User: What is the target, and where does the binder sit?

Advisor: It is a Paenibacillus phage tail assembly chaperone, or possibly one domain of it. The site spans several helices and their neighboring loops.

User: Here is the target: MTKKLTVAELLKMKDSLVNRKETTKNLYVESLASEITIKELPASIIEEATGMEERSDEYALLYGVSEPNLRDASLLAAYECNEPTDIVVKLFKVGEIKAIAGELMKLSGYGIDAVKVVDKQIKN

And the starting nanobody: EVQLVESGGGLVQAGDSLRLSCTASGRTLSYYTVAWFRQAPGKEREFVSVIDLESGRTDYADSVRGRFSISADSAKNTVYLQMNSLKPEDTAVYYCAVTLVDASGAARKKSLYDHWGQGTQVTVSS

Predicted starting complex, target first:
């Protein structure tokens, strides 16, 4: 039996919800023969990325790949990046960028299973 | 879209203090690195100071270290530059800028910043 969420329960859950850890996932990248770690994207990062005319996926990876840290300014300097998203284009193949961006969106709650319509007839 | 608005500039005498503010709208600054740059007439924009709002890390140009202090108020979505012991050489238009890049020595490059404010004039008379 699925429990309906109440205000009373939210008041009890406050500390755990406010302090919950960001979700992460490890991905294997074939061309690099290495694992990377991705993390959940905040809403403001997603909004910024989706508002871009170009390189929206690259922008999402720039924040969302937590290991290795792609936002390390010394890394960007070493790869002679003229703008921050250059590092993503220099490190990953186009198809990998799309695949990783897809995983970032799923991790951030855009998966098909994030929210489901409840049909009471199924429970009978 | 991020919009950055600088304020607090003005005309002061050498030795005076000013506090500049950079307030953002459209985005929460807490995931970003925010820097102040300045541009004197006929010169290129130069780095002044930076704060990484996610880590709290700060850095300063050698010319302002010890005189200027950068800080943030996340509740107001605002970054401040406290400028003490002002010199005529500090006369410039001061710009705030934002990037997703972590604050470090290399974060002094203006090309890494993708959103800029309109600037606020600071004039220090001798």
């Amino acid at each position: 039996m699925t429990k309906k969420l109440t205000v009373a329960e939210l008041l009890k859950m406050k500390d755990s919800l406010v302090n919950r850890k960001e979700t992460t996932k490890n991905l294997y990248v074939e061309s690099l023969a290495s694992e990377i770690t991705i993390k959940e994207l905040p809403a403001s990062i997603i909004e910024e990325a989706t508002g871009m005319e170009e390189r929206s996926d690259e922008y999402a990876l720039l924040y969302g790949v937590s290991e290795p840290n792609l936002r390390d300014a010394s890394l960007l300097a070493a790869y002679e990046c003229n703008e921050p998203t250059d590092i993503v284009v220099k490190l990953f193949k186009v198809g990998e960028i799309k695949a990783i961006a897809g995983e970032l969106m799923k991790l951030s709650g855009y998966g098909i299973d994030a929210v489901k319509v409840v049909d009471k007839q199924i429970k009978n | 879209e991020v919009q950055l608005v600088e304020s607090g500039g003005g005309l002061v005498q050498a030795g005076d203090s000013l506090r500049l503010s950079c307030t953002a709208s459209g985005r929460t600054l807490s995931y970003y690195t925010v820097a102040w740059f300045r541009q004197a007439p006929g010169k290129e924009r130069e780095f002044v100071s930076v704060i990484d709002l996610e880590s709290g890390r700060t850095d300063y140009a050698d010319s302002v270290r010890g005189r200027f202090s950068i800080s943030a108020d996340s509740a107001k979505n605002t970054v401040y530059l406290q400028m003490n012991s002002l010199k005529p050489e500090d006369t410039a238009v001061y710009y705030c800028a934002v990037t997703l890049v972590d604050a470090s020595g290399a974060a002094r490059k203006k090309s890494l910043y993708d959103h800029w404010g309109q600037g606020t004039q600071v004039t220090v008379s001798s």

What holds them together?

Advisor: Structures and outcomes here are all computed, with no measured affinities behind them. Numbering runs sequentially along each chain, not by an antibody scheme. The nanobody's L100, in CDR3, packs against target Y59, L62 and Y63. Its E54 and D102 form salt bridges with target R71, and its R27 with target E48. This design is the first reference.

User: Is the Y31V/T99Y/V101S/S104G variant an improvement?

Advisor: No, it is predicted to be a big step backward, with no reliable pose. CDR1's Y31 loses the ring that rests on target P42 and Y63, while V101, against target A73 and P84, turns polar. Both changes may weaken nonpolar packing.

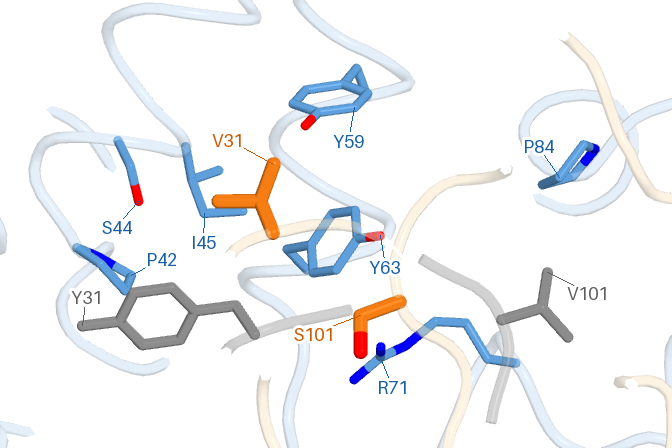
Y31V and V101S near target P42, Y63 and P84, with old side chains gray, new ones orange and target residues blue. These views use one predicted model apiece and draw its polar contacts as dashes; only those that persist from model to model count as bonds in the text.

User: Which direction does affinity move with E54I/L100M?

Advisor: Sharply downward in the prediction, and the placement becomes uncertain. Isoleucine cannot reproduce the salt bridge from CDR2's E54 to target R71, or its hydrogen bond to target Y63. Methionine's share is unknown.

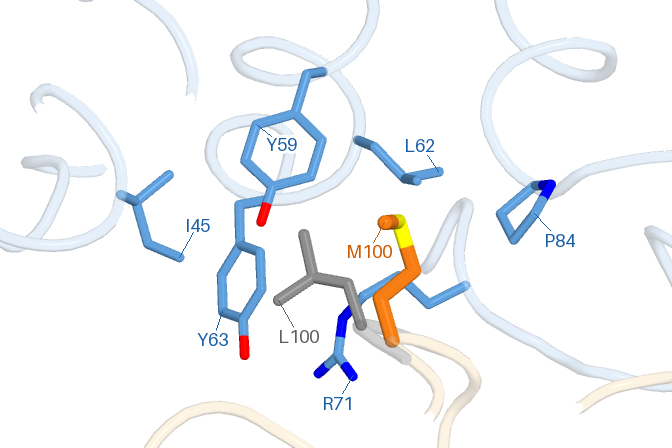
L100M near target Y59, L62 and Y63.

User: What is the net effect of Y32R/L112F?

Advisor: A large predicted loss, without a dependable pose. CDR1's Y32 packs against target I45 and hydrogen-bonds to target Y59, a dual role that flexible, charged arginine may fill poorly. L112 only grazes the target.

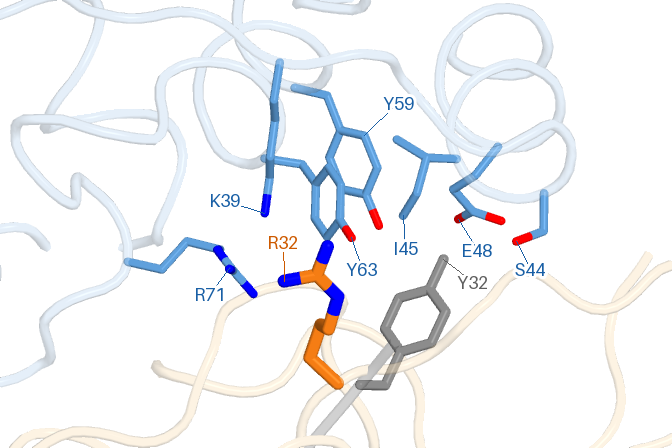
Y32R, overlaid on the reference pose, near target I45 and Y59.

User: Does L100W/H115Y improve on the reference?

Advisor: No, modelled binding is far worse, with no clear docking. Tryptophan may crowd leucine's place against target Y59, L62 and Y63, and the other change replaces H115, which hydrogen-bonds to target E48.

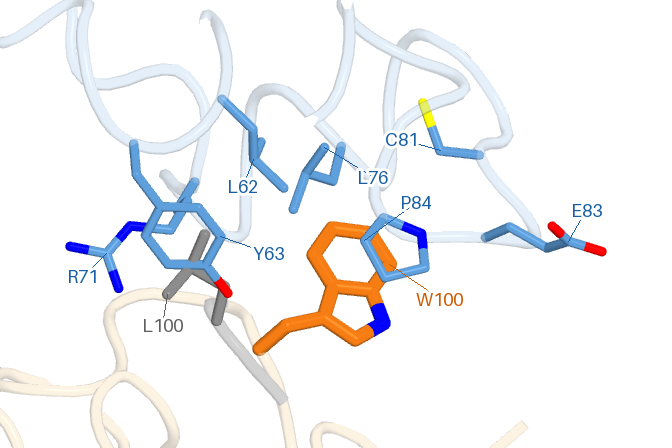
L100W near target L62, Y63 and P84.

User: Which way does T28D/V101M move affinity?

Advisor: Upward, by the prediction, and this becomes the reference. Where valine meets target A73 and P84, the longer methionine reaches L62, R71, L76 and P84, plausibly filling a nonpolar patch better. D28 brushes target S44, whereas threonine has no lasting contact. Binder Y31 also gains a backbone hydrogen bond to target R71. The two changes share the credit.

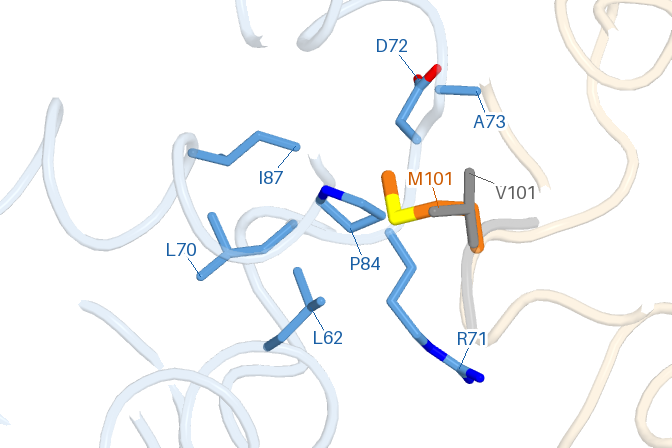
V101M near target L62, R71 and P84.

User: What does Y31W/Y32S/E54R/L112Y do to binding overall?

Advisor: It brings a heavy predicted loss and no trustworthy pose. Arginine at 54 would face target R71 with a like charge, and serine at 32 gives up the ring against target I45.

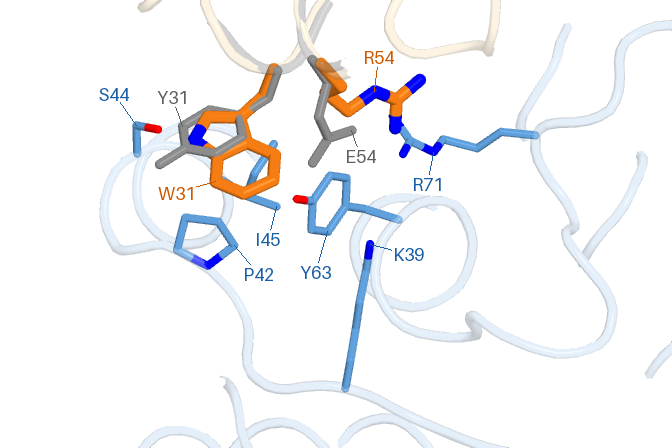
Y31W and E54R, overlaid on the reference pose, near target P42, Y63 and R71.

User: Is R27F/Y32G/D102W/L112M any better?

Advisor: No, it is computed to be much worse and finds no convincing position. It removes binder R27's salt bridge to target E48, Y32's ring, and the carboxylate of D102, a residue that hydrogen-bonds to target N69.

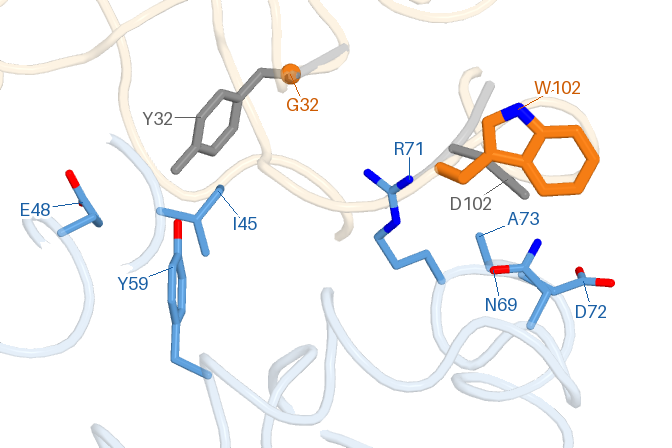
D102W and Y32G, overlaid on the reference pose, near target I45, N69 and R71.

User: Where does affinity go with G26S/D28K/Y31I/Y32F?

Advisor: Steeply down in the model, leaving the pose unresolved. Phenylalanine keeps Y32's ring but lacks the hydroxyl for bonding to target Y59, and isoleucine replaces Y31's flat packing surface. Either could contribute.

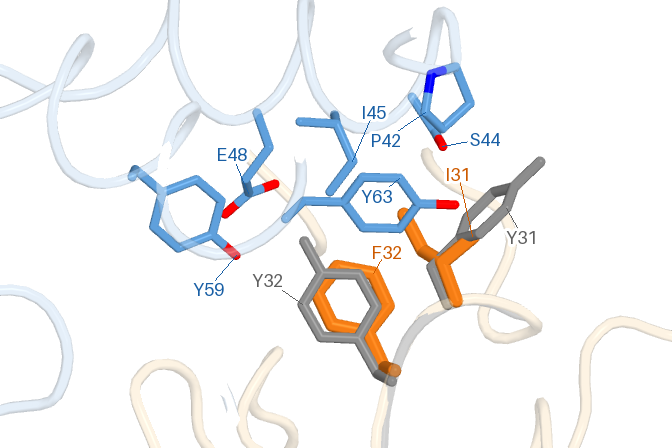
Y31I and Y32F near target P42, I45, Y59 and Y63.

User: And the net effect of D28E/S104K?

Advisor: A large predicted loss, with no settled placement. D28 only brushes target S44, and CDR3's S104 only brushes target A73 and S74, so the contacts do not explain it.

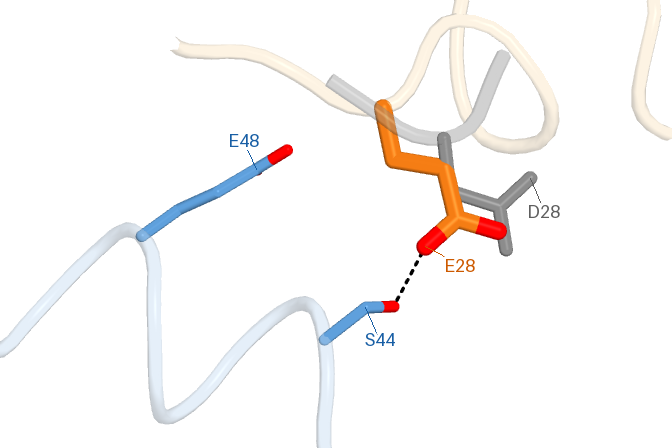
D28E near target S44 and E48.

User: Is K110S/D114Q a step forward?

Advisor: No, it is a predicted step backward. Neither original CDR3 residue has a steady contact. Q114 picks up packing against target P84, but binder A106 and L112 lose theirs against target A73 and L76, and Y31 loses its backbone bond to target R71. The loop may be shifting.

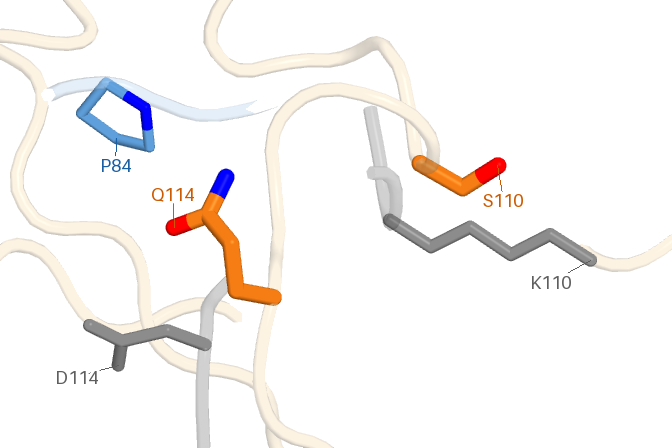
D114Q and K110S with target P84.

User: Which direction does Y31W/Y32F/T99R/L100M take affinity?

Advisor: Far downward, the prediction says, with no reliable pose. Positions 31, 32 and 100 keep their general character, so shape or Y32's hydroxyl may matter. Arginine at 99 also adds bulk and charge near target P84.

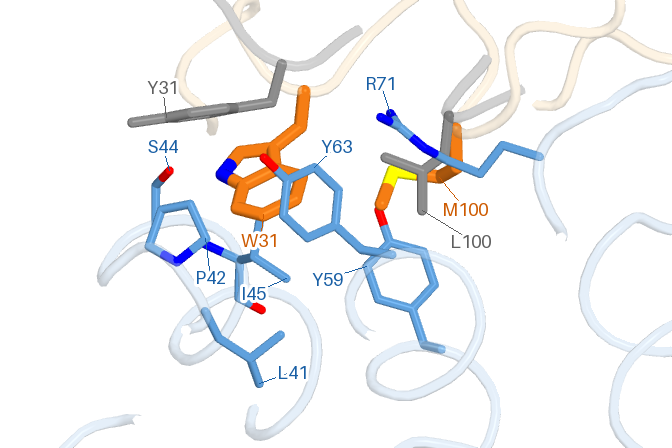
L100M and Y31W, overlaid on the reference pose, near target P42, Y59 and Y63.

User: What is the net result of L100P/D102R?

Advisor: A major predicted loss, and the docking is uncertain. Both original residues grip target R71 through backbone hydrogen bonds and packing. Proline restricts the loop, and arginine brings a positive charge beside R71, though neither can be blamed individually.

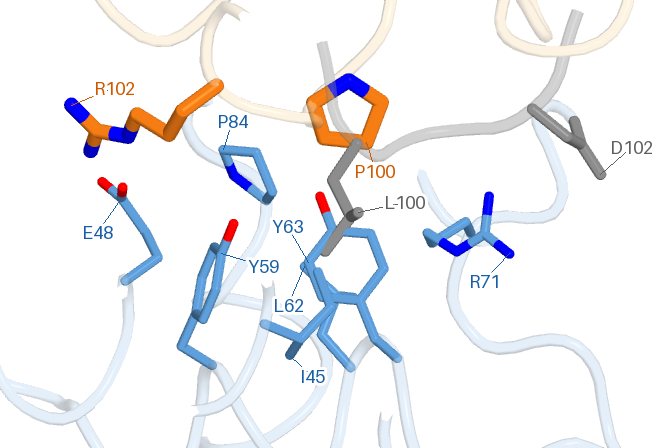
L100P and D102R near target L62, Y63 and R71.

User: Does D28T/L100P/M101V/D102L beat the reference?

Advisor: No, it is predicted to fall far behind, without a credible pose. It undoes both earlier accepted changes, shortening the reach toward target L62 and L76, and leucine cannot supply D102's hydrogen bond to target N69.

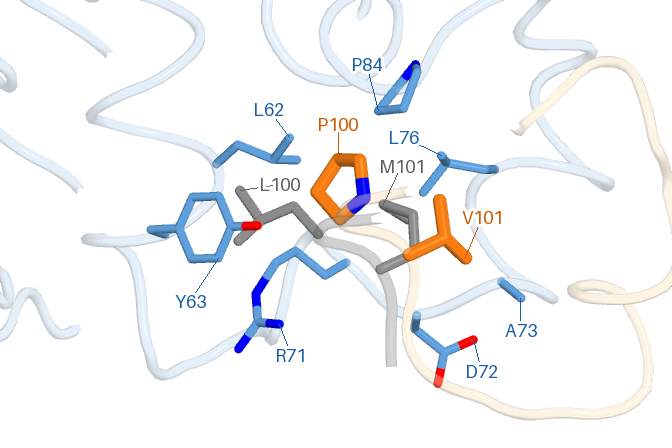
M101V and L100P near target L62, L76 and P84.

User: How does affinity shift with Y31D/Y32K/L100Y/A106T?

Advisor: Strongly downward in the computation, with no clear placement. Charges replace both CDR1 rings that cover target P42, I45 and Y63, probably a poor match for that largely nonpolar surface.

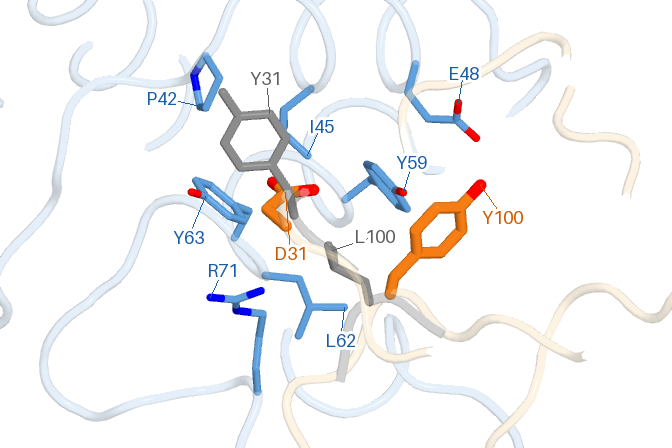
L100Y and Y31D, overlaid on the reference pose, near target P42, L62 and Y63.

User: What is the net effect of L100P/D102R/A103L/D114Q?

Advisor: A large predicted gain, making this the reference. P100 keeps leucine's packing against target L62 and Y63 and its backbone bond to R71, gives up packing on Y59 and R71, and adds P84. R102 loses the bond to target N69 but still pairs backbones with R71, despite the like charge. Q114 now packs against target P84, while position 103 still has no steady contact.

Elsewhere, binder D28 gains hydrogen bonds to target S44 and E48. Binder R27 trades its salt bridge with E48 for packing, Y32 leaves target I45, and E54 loses its hydrogen bond to target Y63. Since L100P/D102R alone fares badly, A103L, D114Q or both apparently make the difference, perhaps through loop shape.

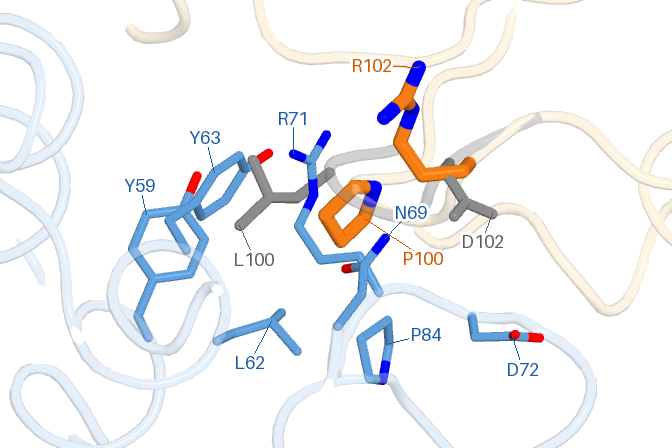
L100P and D102R near target L62, Y63, R71 and P84.

User: Is M101V/G105N an improvement?

Advisor: No, predicted binding is far weaker. Methionine touches target R71, D72, L76, P84 and I87, while valine reaches only A73 and P84. Binder Y31 also loses its packing on target Y63 and its backbone bond to R71. Position 105 makes no steady contact either way, so the shorter side chain at 101 is the likelier cause, though replacing glycine could distort the loop.

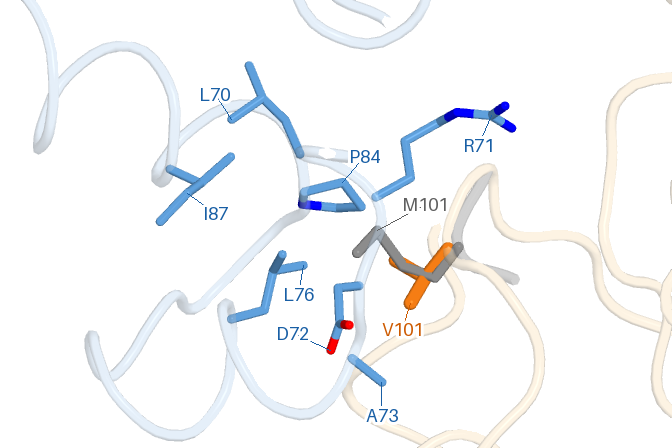
M101V near target A73, L76, P84 and I87.

User: Which way does affinity go with G26F/Y31W/E54I/P100V?

Advisor: Well down, by the prediction, with no dependable pose. E54's salt bridge to target R71 is removed, along with proline's constraint on CDR3. Tryptophan may also fit poorly where Y31 lies against target P42, I45 and Y63.

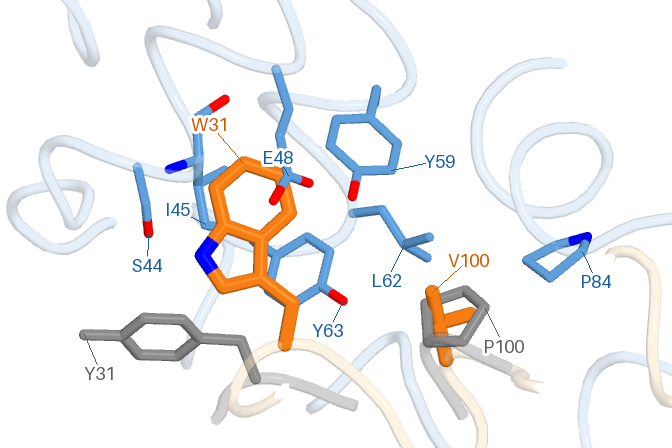
Y31W and P100V, overlaid on the reference pose, near target I45, L62 and Y63.

User: What does Y32D/Q114Y do on balance?

Advisor: It gives a large predicted loss, despite new contacts. Y114 extends the packing from target P84 to Y59 and E83, and hydrogen-bonds to E83 and the T85 backbone. But D32 bonds to target Y63 instead of tyrosine's partners, E48 and Y59, and binder D28 loses its hold on target S44 and E48. A negative charge near E48 may disturb CDR1.

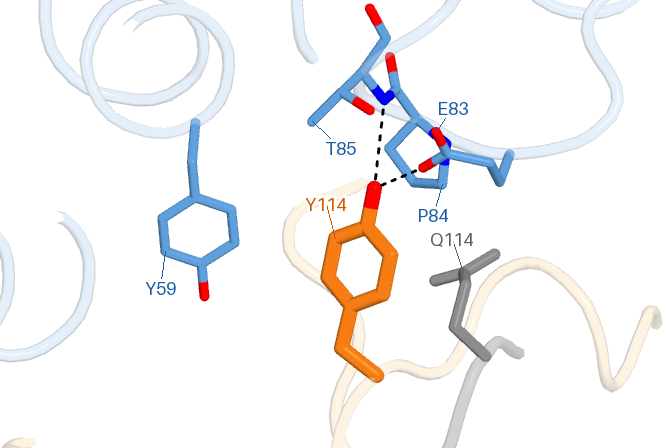
Q114Y near target Y59, E83, P84 and T85.

User: Which design is best overall?

Advisor: The one carrying T28D/L100P/V101M/D102R/A103L/D114Q. It is predicted to bind far better than the start, with a confidently modelled interface.

Its sequence is: EVQLVESGGGLVQAGDSLRLSCTASGRDLSYYTVAWFRQAPGKEREFVSVIDLESGRTDYADSVRGRFSISADSAKNTVYLQMNSLKPEDTAVYYCAVTPMRLSGAARKKSLYQHWGQGTQVTVSS

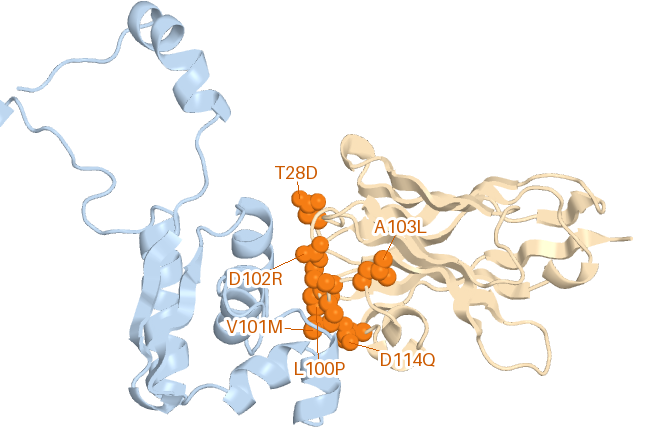
The final complex, with the target pale blue, the binder pale orange and side chains that differ from the start as orange spheres.

User: So what does this target want from a binder?

Advisor: The predictions favor a compact nonpolar residue at binder position 100 against target L62 and Y63, and a long one, methionine, at 101 reaching target L76, P84 and I87. Target R71 is held by backbone hydrogen bonds from binder 31, 100 and 102 and a salt bridge from E54. In CDR1, they favor Y31 covering target P42, I45 and Y63, Y32 bonding to target E48 and Y59, and D28 bonding to target S44.

They argue against replacing those tyrosines, losing the acid at 54, or putting large rings at 100. P100 and R102 are favored only alongside L103 and Q114. Every variant combines changes, so these preferences are inferences about side chains working together.